The target is a cysteine-rich CPCC domain-containing protein from Bacillota. The site lies mostly on its loops, with some helical residues, and mixes aromatic, aliphatic and charged side chains.

Target sequence: MKYTCPCCGYRTLGEEPPRTYDICEICFWEDDGIQFSDPDCIGGANIPSLRQAQKNFIVFGACEERCIEFVRKPNEKDEKDPNWKRIDFQVLK

Starting binder, an antibody Fv: VH: QVQLVESGGGVVQPGRSLRLSCAASGNTGLNKEMHWVRQAPGKGLEWVAVIDNIGDKTYSVDSVKGRFTISRDNSKNTLFLQMNSLRAEDTAVYYCAKAHRGRGGSSSLPVWGQGTTVTVSS VL: QSVLTQPPSVSAAPGQKVTISCSGSSSNIGSYGVSWYQQLPGTAPKLLIDDNSYRPSGIPDRFSGSKSGTSTTLGITGLQTGDEADYYCGTYDSSGDRMVFGGGTKLTVL

Co-folded model of the target and the binder:
Amino acid sequence: MKYTCPCCGYRTLGEEPPRTYDICEICFWEDDGIQFSDPDCIGGANIPSLRQAQKNFIVFGACEERCIEFVRKPNEKDEKDPNWKRIDFQVLK
Amino acid sequence: QVQLVESGGGVVQPGRSLRLSCAASGNTGLNKEMHWVRQAPGKGLEWVAVIDNIGDKTYSVDSVKGRFTISRDNSKNTLFLQMNSLRAEDTAVYYCAKAHRGRGGSSSLPVWGQGTTVTVSS
Amino acid sequence: QSVLTQPPSVSAAPGQKVTISCSGSSSNIGSYGVSWYQQLPGTAPKLLIDDNSYRPSGIPDRFSGSKSGTSTTLGITGLQTGDEADYYCGTYDSSGDRMVFGGGTKLTVL
């Protein structure tokens, strides 16, 4: 069973976030428990925050520009979680 | 998570060379900072070397400087440790490990291989 | 001699609690996040605690970590015979510009 990447929304992770240390093959986001809990945290396992990484994926297909050479594009076999939403589109608590 | 498998260990005489390999399985491969850590029989863990994600920067413990070279081939998802001029004190199980960078420049090792054994005896 | 100091062994009965200490200096534990590793007999080390107190996914909450000054402690409650292992602390050390580990602590569950 594959689990939802918090950055791109595709089910690519082998364990359910947070704190899995898994890396998404589609966007190259590394699951960092602090950046998961605080989506504006910069400079963890990933240089951008989770919020910024979600925007980056939309713009150039990776969590950050340096990772473009390591990612792959999603294809017909990839499953996107229908319940996943970008942080900017979630209701503020 | 990626799985790591080391190979290339064996029994060799002092002064000889071995090349260890660490193969990653999984789509993300070895595109992160990687470490070699060794453990002599009955002893604790000893950090040996680190290489950054692209292979530009490497560091090693003083006892192996000039003798061991860490390298990587990201197109083959493989990490290497070239061990030259082997000594009896290099006898250990050698693990490769994938790093997780925390805030403030700290690293931890969430993924380890099962190790490959190097025995240096005369 | 390890840069980080751990007791060589600890023991307790099943169901009890133990703590394992790890002492360092301002160049390592005092400045950087500490990780703890469990090594079961005949196996590779496994990350147990990250960044002083954070549990990786799949680690039971009976394992805990804390740090005060230049010392860190691994706590294990509800001891099980399967917890018999060697335990290592690890962190970055700026004085040697490298990762360092403690000497290890053997936990025996009697």
């Amino acid at each position: 069973m594959k689990y939802t990447c918090p950055c791109c929304g595709y089910r690519t992770l082998g364990e359910e976030p947070p704190r899995t240390y898994d890396i998404c093959e589609i966007c190259f986001w590394e699951d960092d428990g602090i950046q998961f809990s605080d989506p504006d945290c910069i400079g963890g396992a990933n240089i951008p925050s989770l919020r910024q990484a979600q925007k980056n994926f939309i713009v150039f297909g990776a969590c950050e520009e340096r990772c473009i050479e390591f990612v792959r594009k999603p294809n017909e076999k990839d499953e996107k979680d229908p319940n996943w939403k970008r942080i900017d589109f979630q209701v503020l608590k | 998570q990626v799985q790591l498998v080391e190979s290339g260990g064996g029994v060799v005489q002092p002064g000889r060379s071995l090349r260890l390999s660490c193969a990653a399985s999984g789509n993300t491969g070895l595109n992160k900072e990687m470490h070699w850590v060794r453990q002599a029989p009955g002893k604790g863990l000893e950090w040996v070397a680190v290489i950054d994600n692209i292979g530009d920067k490497t560091y090693s413990v003083d006892s192996v400087k000039g003798r061991f070279t860490i390298s990587r081939d990201n197109s083959k998802n493989t990490l290497f440790l070239q061990m030259n001029s082997l000594r009896a004190e290099d006898t250990a199980v050698y693990y490769c490990a994938k790093a997780h960078r925390g805030r403030g420049g700290s690293s931890s090792l969430p993924v380890w291989g099962q190790g490959t054994t190097v025995t240096v005896s005369s | 001699q390890s840069v980080l100091t751990q007791p060589p062994s600890v023991s307790a009965a099943p169901g009890q609690k133990v703590t394992i200490s790890c002492s360092g200096s301002s160049s390592n534990i005092g400045s950087y996040g500490v990780s703890w590793y469990q090594q079961l007999p005949g196996t590779a080390p496994k990350l147990l605690i990250d960044d002083n107190s954070y549990r990786p996914s799949g680690i039971p909450d009976r394992f805990s970590g804390s740090k005060s000054g230049t010392s860190t402690t691994l706590g294990i409650t509800g001891l099980q015979t399967g917890d018999e292992a060697d335990y290592y602390c690890g962190t970055y050390d700026s004085s040697g510009d490298r990762m360092v580990f403690g000497g290890g602590t053997k936990l025996t569950v009697l």

Binder residues carry H: for the heavy chain or L: for the light chain, and target residues have no prefix. Numbering runs sequentially along each chain. All structures and changes in binding here come from computation, not experiment. Each design is made from, and compared with, the best so far, called the reference; its mutations are kept only if it improves on that reference.

## Design 1

H:N31 in CDR-H1 rests against F28 and F70, while H:K98 in CDR-H3 grazes I23. Is the H:N31I, H:K98Y variant predicted to be a poorer binder than the start?

Result: Yes, a poorer binder in the prediction. No reliable pose emerges, so contacts cannot show which mutation is responsible.

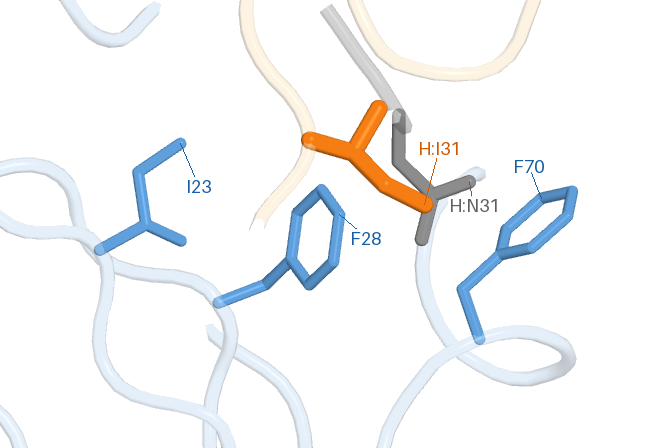
H:N31I near I23, F28 and F70, with the old side chain gray, the new one orange and target residues blue. The close-ups each come from a single predicted structure, whose polar contacts are dashed; only those that persist from model to model count as bonds in the text.

## Design 2

In CDR-H3, H:A99 brushes E30 and H:P110 lies against Y21. Is H:A99F with H:P110K a predicted gain in affinity?

Result: No, computed affinity falls sharply, and the binder cannot be placed with confidence. Phenylalanine may crowd the loop, or lysine may be a poor substitute for proline's ring beside Y21.

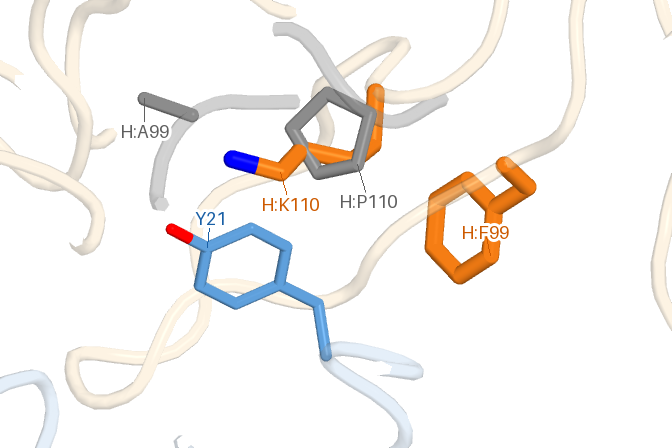
H:P110K and H:A99F with Y21.

## Design 3

H:N31 contacts F28 and F70. H:H100 in CDR-H3 touches Y21 and D32 and hydrogen-bonds to E30. Would you expect H:N31I with H:H100T to loosen the binder's hold?

Result: No, the modelled hold is about unchanged. H:I31 has no lasting contact and H:T28 loses F28, but H:T100 keeps the Y21 contact and the E30 bond, suggesting that a small polar residue can serve here. Tolerance of H:N31I also casts suspicion on H:K98Y in design 1.

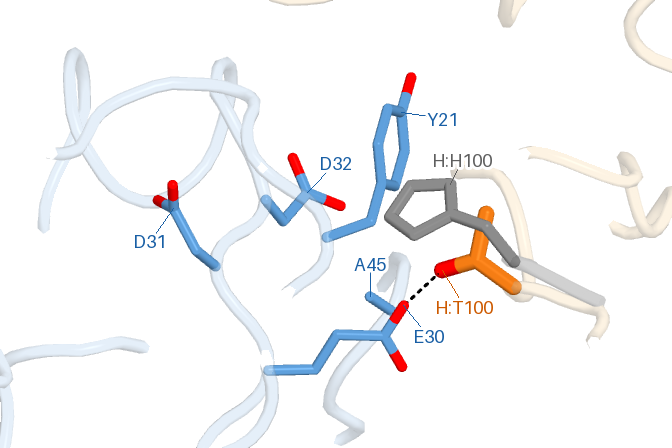
H:H100T among Y21, E30 and D32.

## Design 4

H:I54 in CDR-H2 just reaches F70, and H:P110 sits against Y21. Do H:I54V and H:P110Q compromise predicted binding?

Result: Yes, predicted binding is badly compromised, with no dependable pose. Both designs replacing H:P110 fare very poorly, which hints that its rigid, nonpolar ring matters, though neither changes it alone.

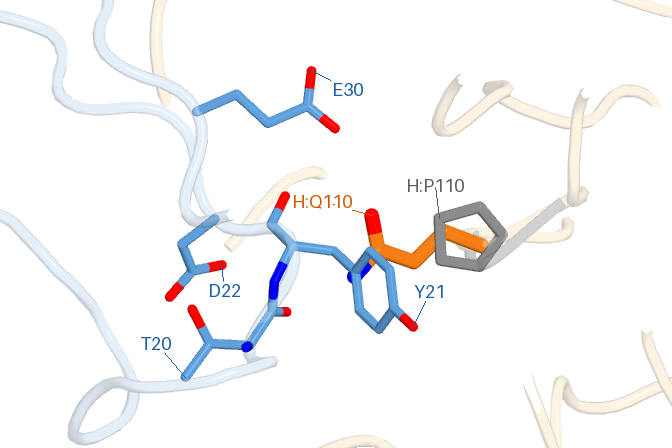
H:P110Q, laid onto the earlier design's pose, near T20, Y21, D22 and E30.

## Design 5

H:G55 in CDR-H2 has no consistent target contact. Is the H:G55E variant predicted to be a poorer binder than the reference?

Result: No, it is predicted to bind better and becomes the reference. H:E55 makes no consistent contact either, but H:K98 now meets I23 and hydrogen-bonds to the backbone of Y21. The benefit may be indirect, perhaps through a less flexible loop.

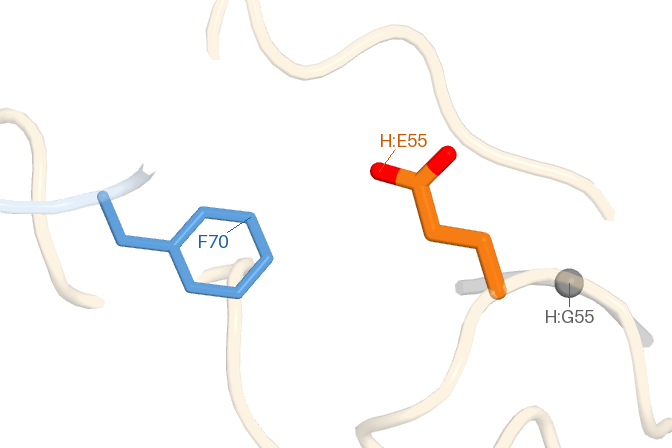
H:G55E with F70.

## Design 6

L:D51 in CDR-L2 lightly touches I34. Is L:D51E a gain-of-affinity substitution in the model?

Result: No, it greatly reduces modelled affinity and leaves the pose uncertain. Since the charge is unchanged, the extra length may be at fault, though so faint a contact explains little.

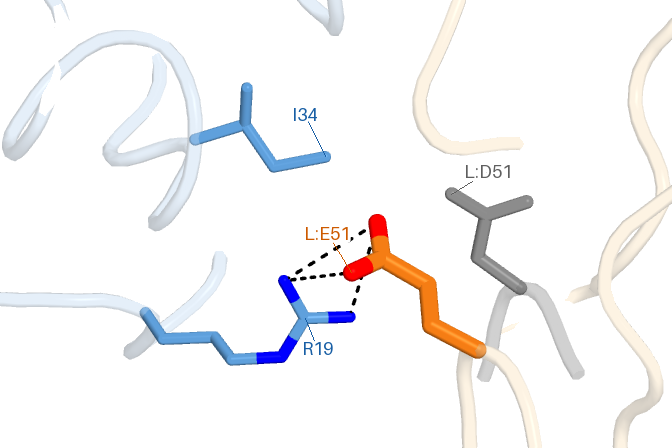
L:D51E beside R19 and I34.

## Design 7

H:T28 in CDR-H1 nestles against I23, E25 and F28. H:R101 in CDR-H3 shares a backbone-to-backbone hydrogen bond with A45. Would you expect H:T28Y with H:R101W to loosen the hold?

Result: Yes, the predicted hold loosens greatly, and no trustworthy pose remains. Either large aromatic could disturb a close fit; their effects cannot be separated.

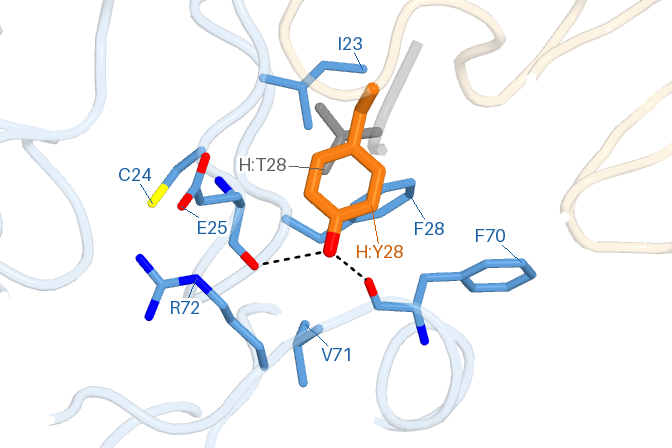
H:T28Y near I23, E25, F28 and F70.

## Design 8

The framework residue L:D50 hydrogen-bonds to Y21. Tell me if L:D50S compromises predicted binding.

Result: Yes, predicted binding suffers severely, and the binder's placement is unclear. Serine is shorter and uncharged, so it probably cannot reproduce the carboxylate's bond to Y21.

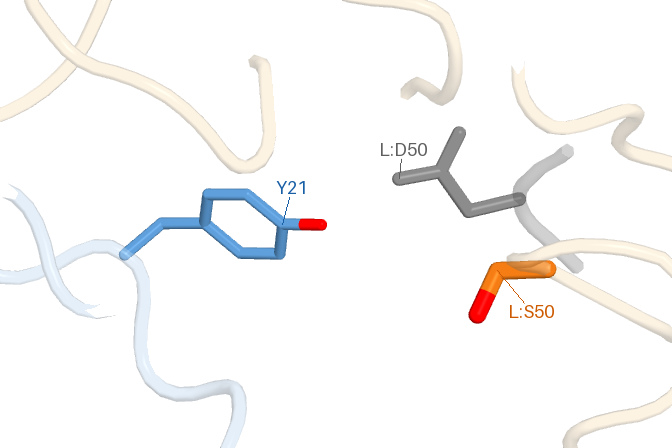
L:D50S beside Y21.

## Design 9

In the reference, H:N27 in CDR-H1 has no stable contact, and H:N53 in CDR-H2 skims R66 and F70. Is the H:N27F, H:N53I variant predicted to be a poorer binder?

Result: No, it is a far better binder in the model and becomes the reference, retaining H:E55. H:F27 lies against K2, T12, L13 and G14, while H:I53 only grazes F70. H:L30 takes over I23, E25 and F28 from H:T28. Added nonpolar burial plausibly helps, but neither mutation is tested alone.

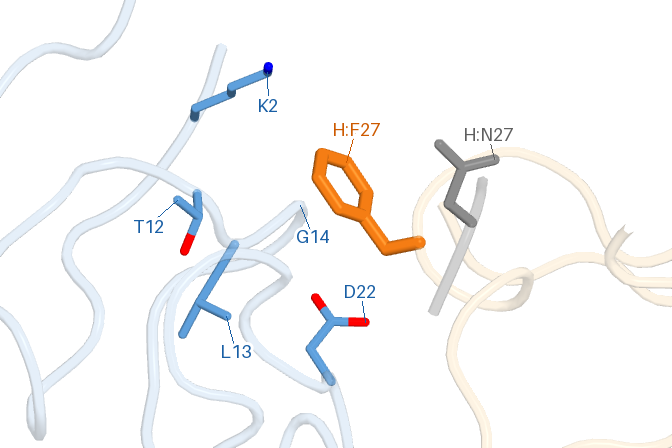
H:N27F near K2, T12, L13 and G14, with the old binder laid onto the new pose.

## Design 10

H:R101 touches G44 and bonds to the backbone of A45, while L:P56 in CDR-L2 rests on Y21. Is H:R101N with L:P56M a predicted gain in affinity?

Result: No, predicted affinity drops steeply, without a credible pose. Asparagine might reshape CDR-H3, or methionine might disturb the packing around Y21.

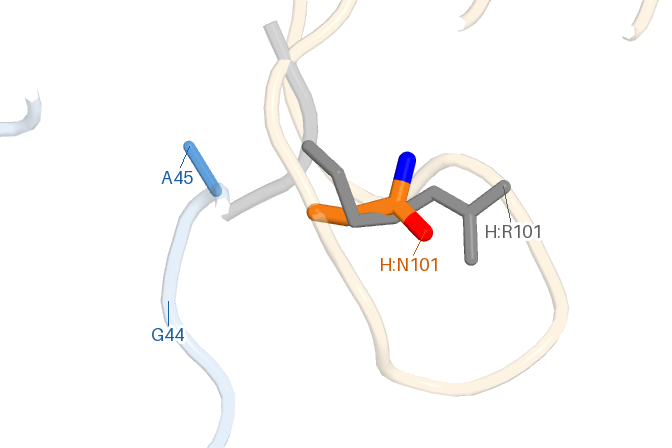
H:R101N beside G44 and A45.

## Design 11

H:L30 in CDR-H1 covers I23, E25 and F28. Would you expect H:L30G to loosen the hold?

Result: No, the computed hold is much the same, so leucine stays. H:G30 merely brushes I23 and F28. H:K98 loses its bond to Y21, while H:K32 gains a salt bridge with E30 that may offset the losses.

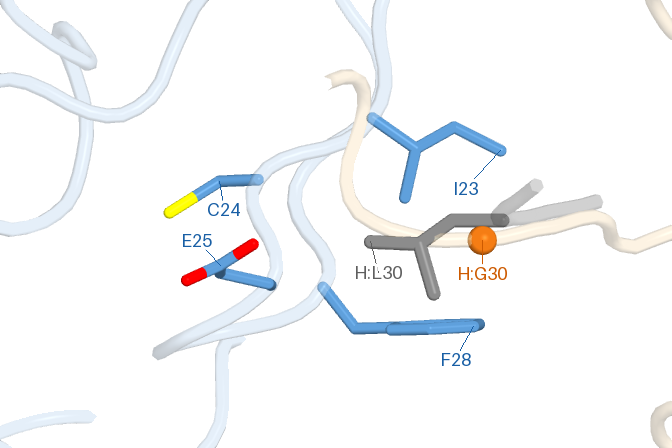
H:L30G with I23, C24, E25 and F28.

## Design 12

H:N31 now only skims I23 and F28. H:R103 in CDR-H3 forms a salt bridge with D32, touches I34 and hydrogen-bonds to the backbone of G43. Do H:N31P and H:R103A compromise predicted binding?

Result: They don't; predicted binding strengthens, and both join the reference. H:P31 grazes I23, while H:A103 keeps the I34 contact and bonds to D32 through its backbone. H:Q1 gains hydrogen bonds to T20 and D22, although H:F27 leaves K2 and H:L30 leaves I23 and E25. Proline may stiffen CDR-H1, or alanine may let CDR-H3 settle closer.

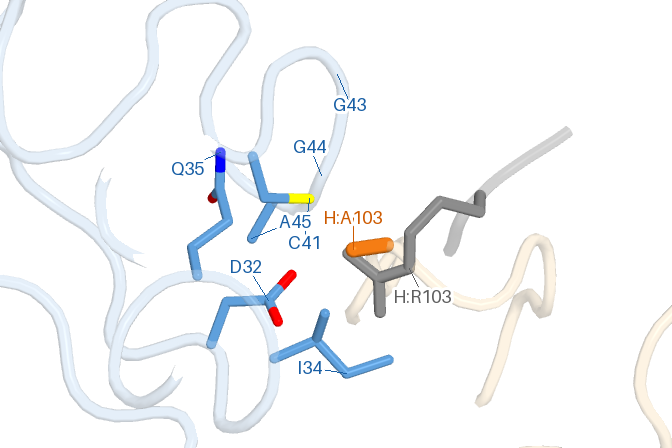
H:R103A among D32, I34, C41 and G43.

## Design 13

H:K32 in CDR-H1 lies against F28 and hydrogen-bonds to N46 and the backbone of A45. L:D50 bonds to Y21. Is the H:K32R, L:D50Y variant predicted to be a poorer binder?

Result: Yes, far poorer by prediction. H:R32 sits near the like-charged R66, and L:Y50 makes only glancing contact with R19, Y21, G33 and I34. H:Q1 releases T20 and D22 as H:T28 takes up D22. Repulsion and the missing Y21 bond could both contribute, the latter agreeing with design 8.

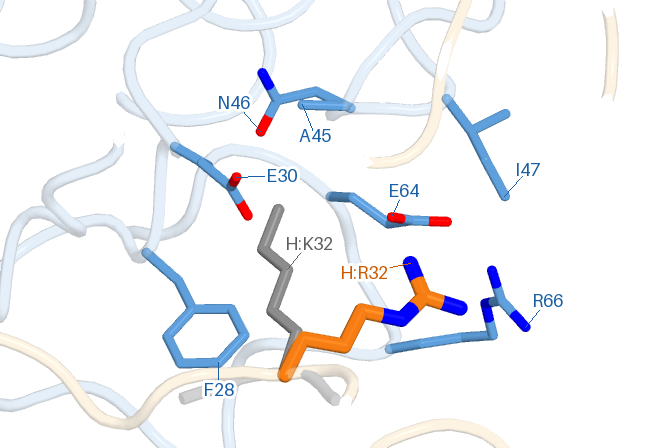
H:K32R near F28, A45, N46 and R66.

## Design 14

H:H100 contacts Y21 and D32 and hydrogen-bonds to E30. H:A103 touches I34 and bonds to D32. Is H:H100R with H:A103G a predicted gain in affinity?

Result: No, computed affinity is much lower, and the pose shifts. H:R100 bridges to D32 and reaches I34 and A45, leaving Y21 and E30. H:G103 only skims I47 and R66, and H:Q1 loses its bonds. Arginine may be too long for a spot that accepts histidine or threonine, and glycine may slacken the loop.

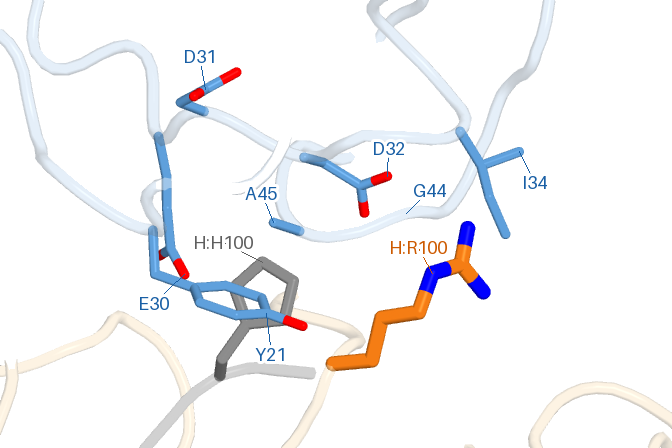
H:H100R among Y21, E30, D32, I34 and A45.

## Design 15

In CDR-L2, L:P56 rests on Y21 and L:S57 brushes R19. Would you expect L:P56M with L:S57W to loosen the hold?

Result: No, the predicted hold is about the same, and neither is kept. L:M56 still meets Y21, while L:W57 scarcely reaches E15. L:L47 loses Y21, and the bonds from L:Y54 to R19 and H:Q1 to D22 disappear. Methionine seems an adequate nonpolar substitute, making H:R101N the likelier cause in design 10.

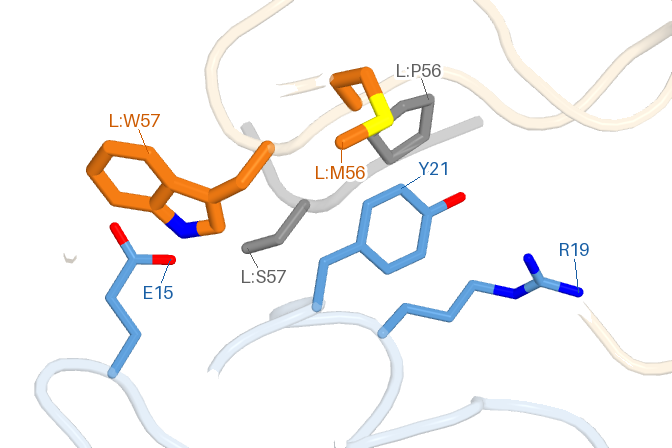
L:P56M and L:S57W with E15, R19 and Y21.

## Design 16

H:G26 in CDR-H1 grazes K2, and L:Y54 in CDR-L2 lies against R19 and hydrogen-bonds to it. Tell me if H:G26S with L:Y54S compromises predicted binding.

Result: No, predicted binding is essentially intact, and the reference stands. H:S26 has no lasting contact, and L:S54 hardly reaches R19. H:F27 loses I23 and F28, and H:T28 its backbone bond to E25. A salt bridge from H:K32 to E30 and contact between L:S57 and T20 may compensate.

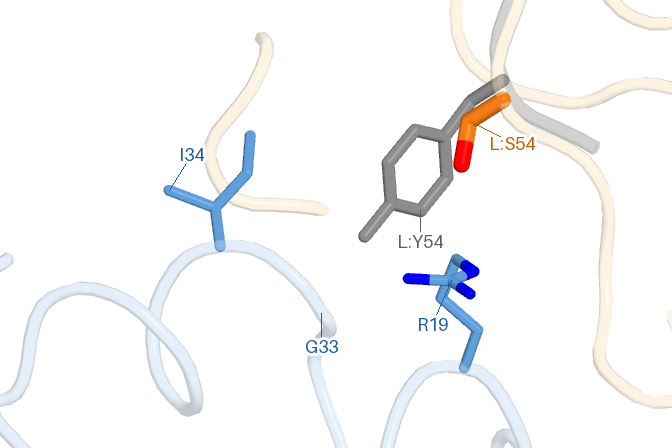
L:Y54S near R19, G33 and I34.

## Design 17

In CDR-H3, H:R101 pairs its backbone with that of A45, and H:G104 skims I34. Is the H:R101G, H:G104A variant predicted to be a poorer binder?

Result: Yes, a much poorer one in the model. H:G101 only brushes E30, G44 and A45, and H:A104 makes no stable contact. H:Q1 lets go of T20 and D22, while H:T28 reaches T12 and D22 and H:G29 bonds to I23. Glycine can form backbone bonds, so losing this one suggests an altered loop shape, to which either mutation could contribute.

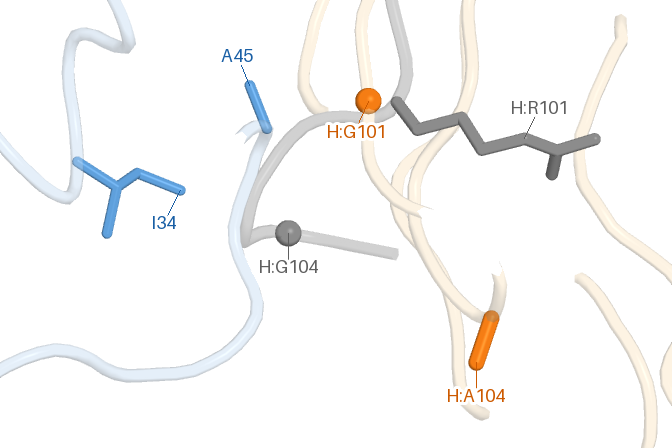
H:R101G and H:G104A with I34 and A45.

## Design 18

H:K32 touches F28 and hydrogen-bonds to A45 and N46. Is H:K32Y a gain-of-affinity substitution in the model?

Result: No, it sharply reduces predicted affinity, leaving no reliable pose. A rigid ring probably cannot imitate lysine, whose flexible stem can lie along F28 while its amine donates hydrogen bonds.

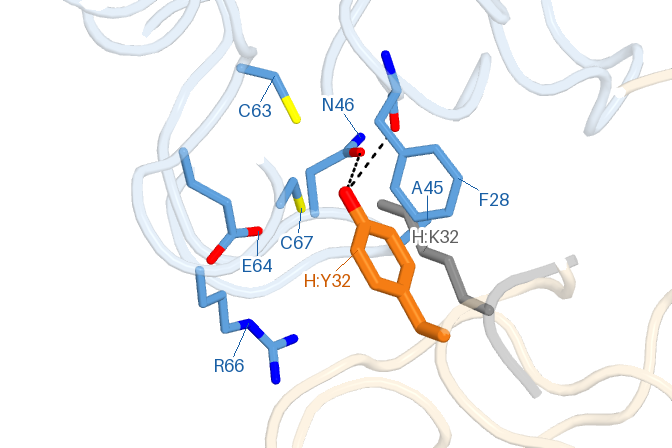
H:K32Y near F28, A45, N46 and R66.

## What the target wants

Design 12 is the best overall and is predicted to bind far better than the start. It carries H:N27F, H:N31P, H:N53I, H:G55E and H:R103A.

Its sequence: VH: QVQLVESGGGVVQPGRSLRLSCAASGFTGLPKEMHWVRQAPGKGLEWVAVIDIIEDKTYSVDSVKGRFTISRDNSKNTLFLQMNSLRAEDTAVYYCAKAHRGAGGSSSLPVWGQGTTVTVSS VL: QSVLTQPPSVSAAPGQKVTISCSGSSSNIGSYGVSWYQQLPGTAPKLLIDDNSYRPSGIPDRFSGSKSGTSTTLGITGLQTGDEADYYCGTYDSSGDRMVFGGGTKLTVL

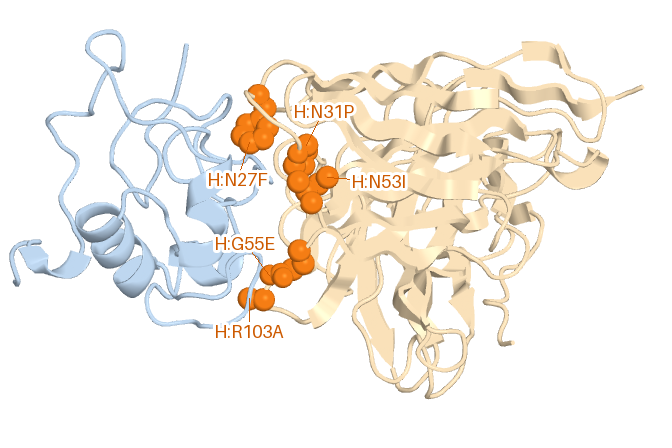
The final complex, with the target pale blue, the binder pale orange and side chains that differ from the start as orange spheres.

In this confidently modelled interface, both chains surround Y21. H:H100, H:P110, L:L47 and L:P56 enclose it, L:D50 hydrogen-bonds to it, and H:K98 bonds to its backbone. The predictions favor keeping the carboxylate of L:D50 and, less conclusively, the ring of H:P110. The acidic E30 is met by a salt bridge from H:K98 and a hydrogen bond from H:H100, where threonine also appears acceptable.

Around I23, E25 and F28, the predictions favor nonpolar cover, finally supplied by H:F27, with H:T28 bonding to E25. Nearby, H:I54 contacts F28, R66 and F70, and H:E55 forms a salt bridge with R66. Lysine is preferred at H:K32, reaching A45 and N46. CDR-H3 bonds through its backbone at H:R101 and H:A103, so its shape probably matters, and H:Q1 holds T20 and D22.

The predictions tolerate the changes tried at H:L30 and L:Y54. They argue against shortening L:D50, lengthening L:D51 or replacing H:K32 with tyrosine. With the caution due to paired mutations, they also disfavor replacing H:R101, putting arginine at H:H100 or H:K32, and exchanging H:P110 for a long polar side chain.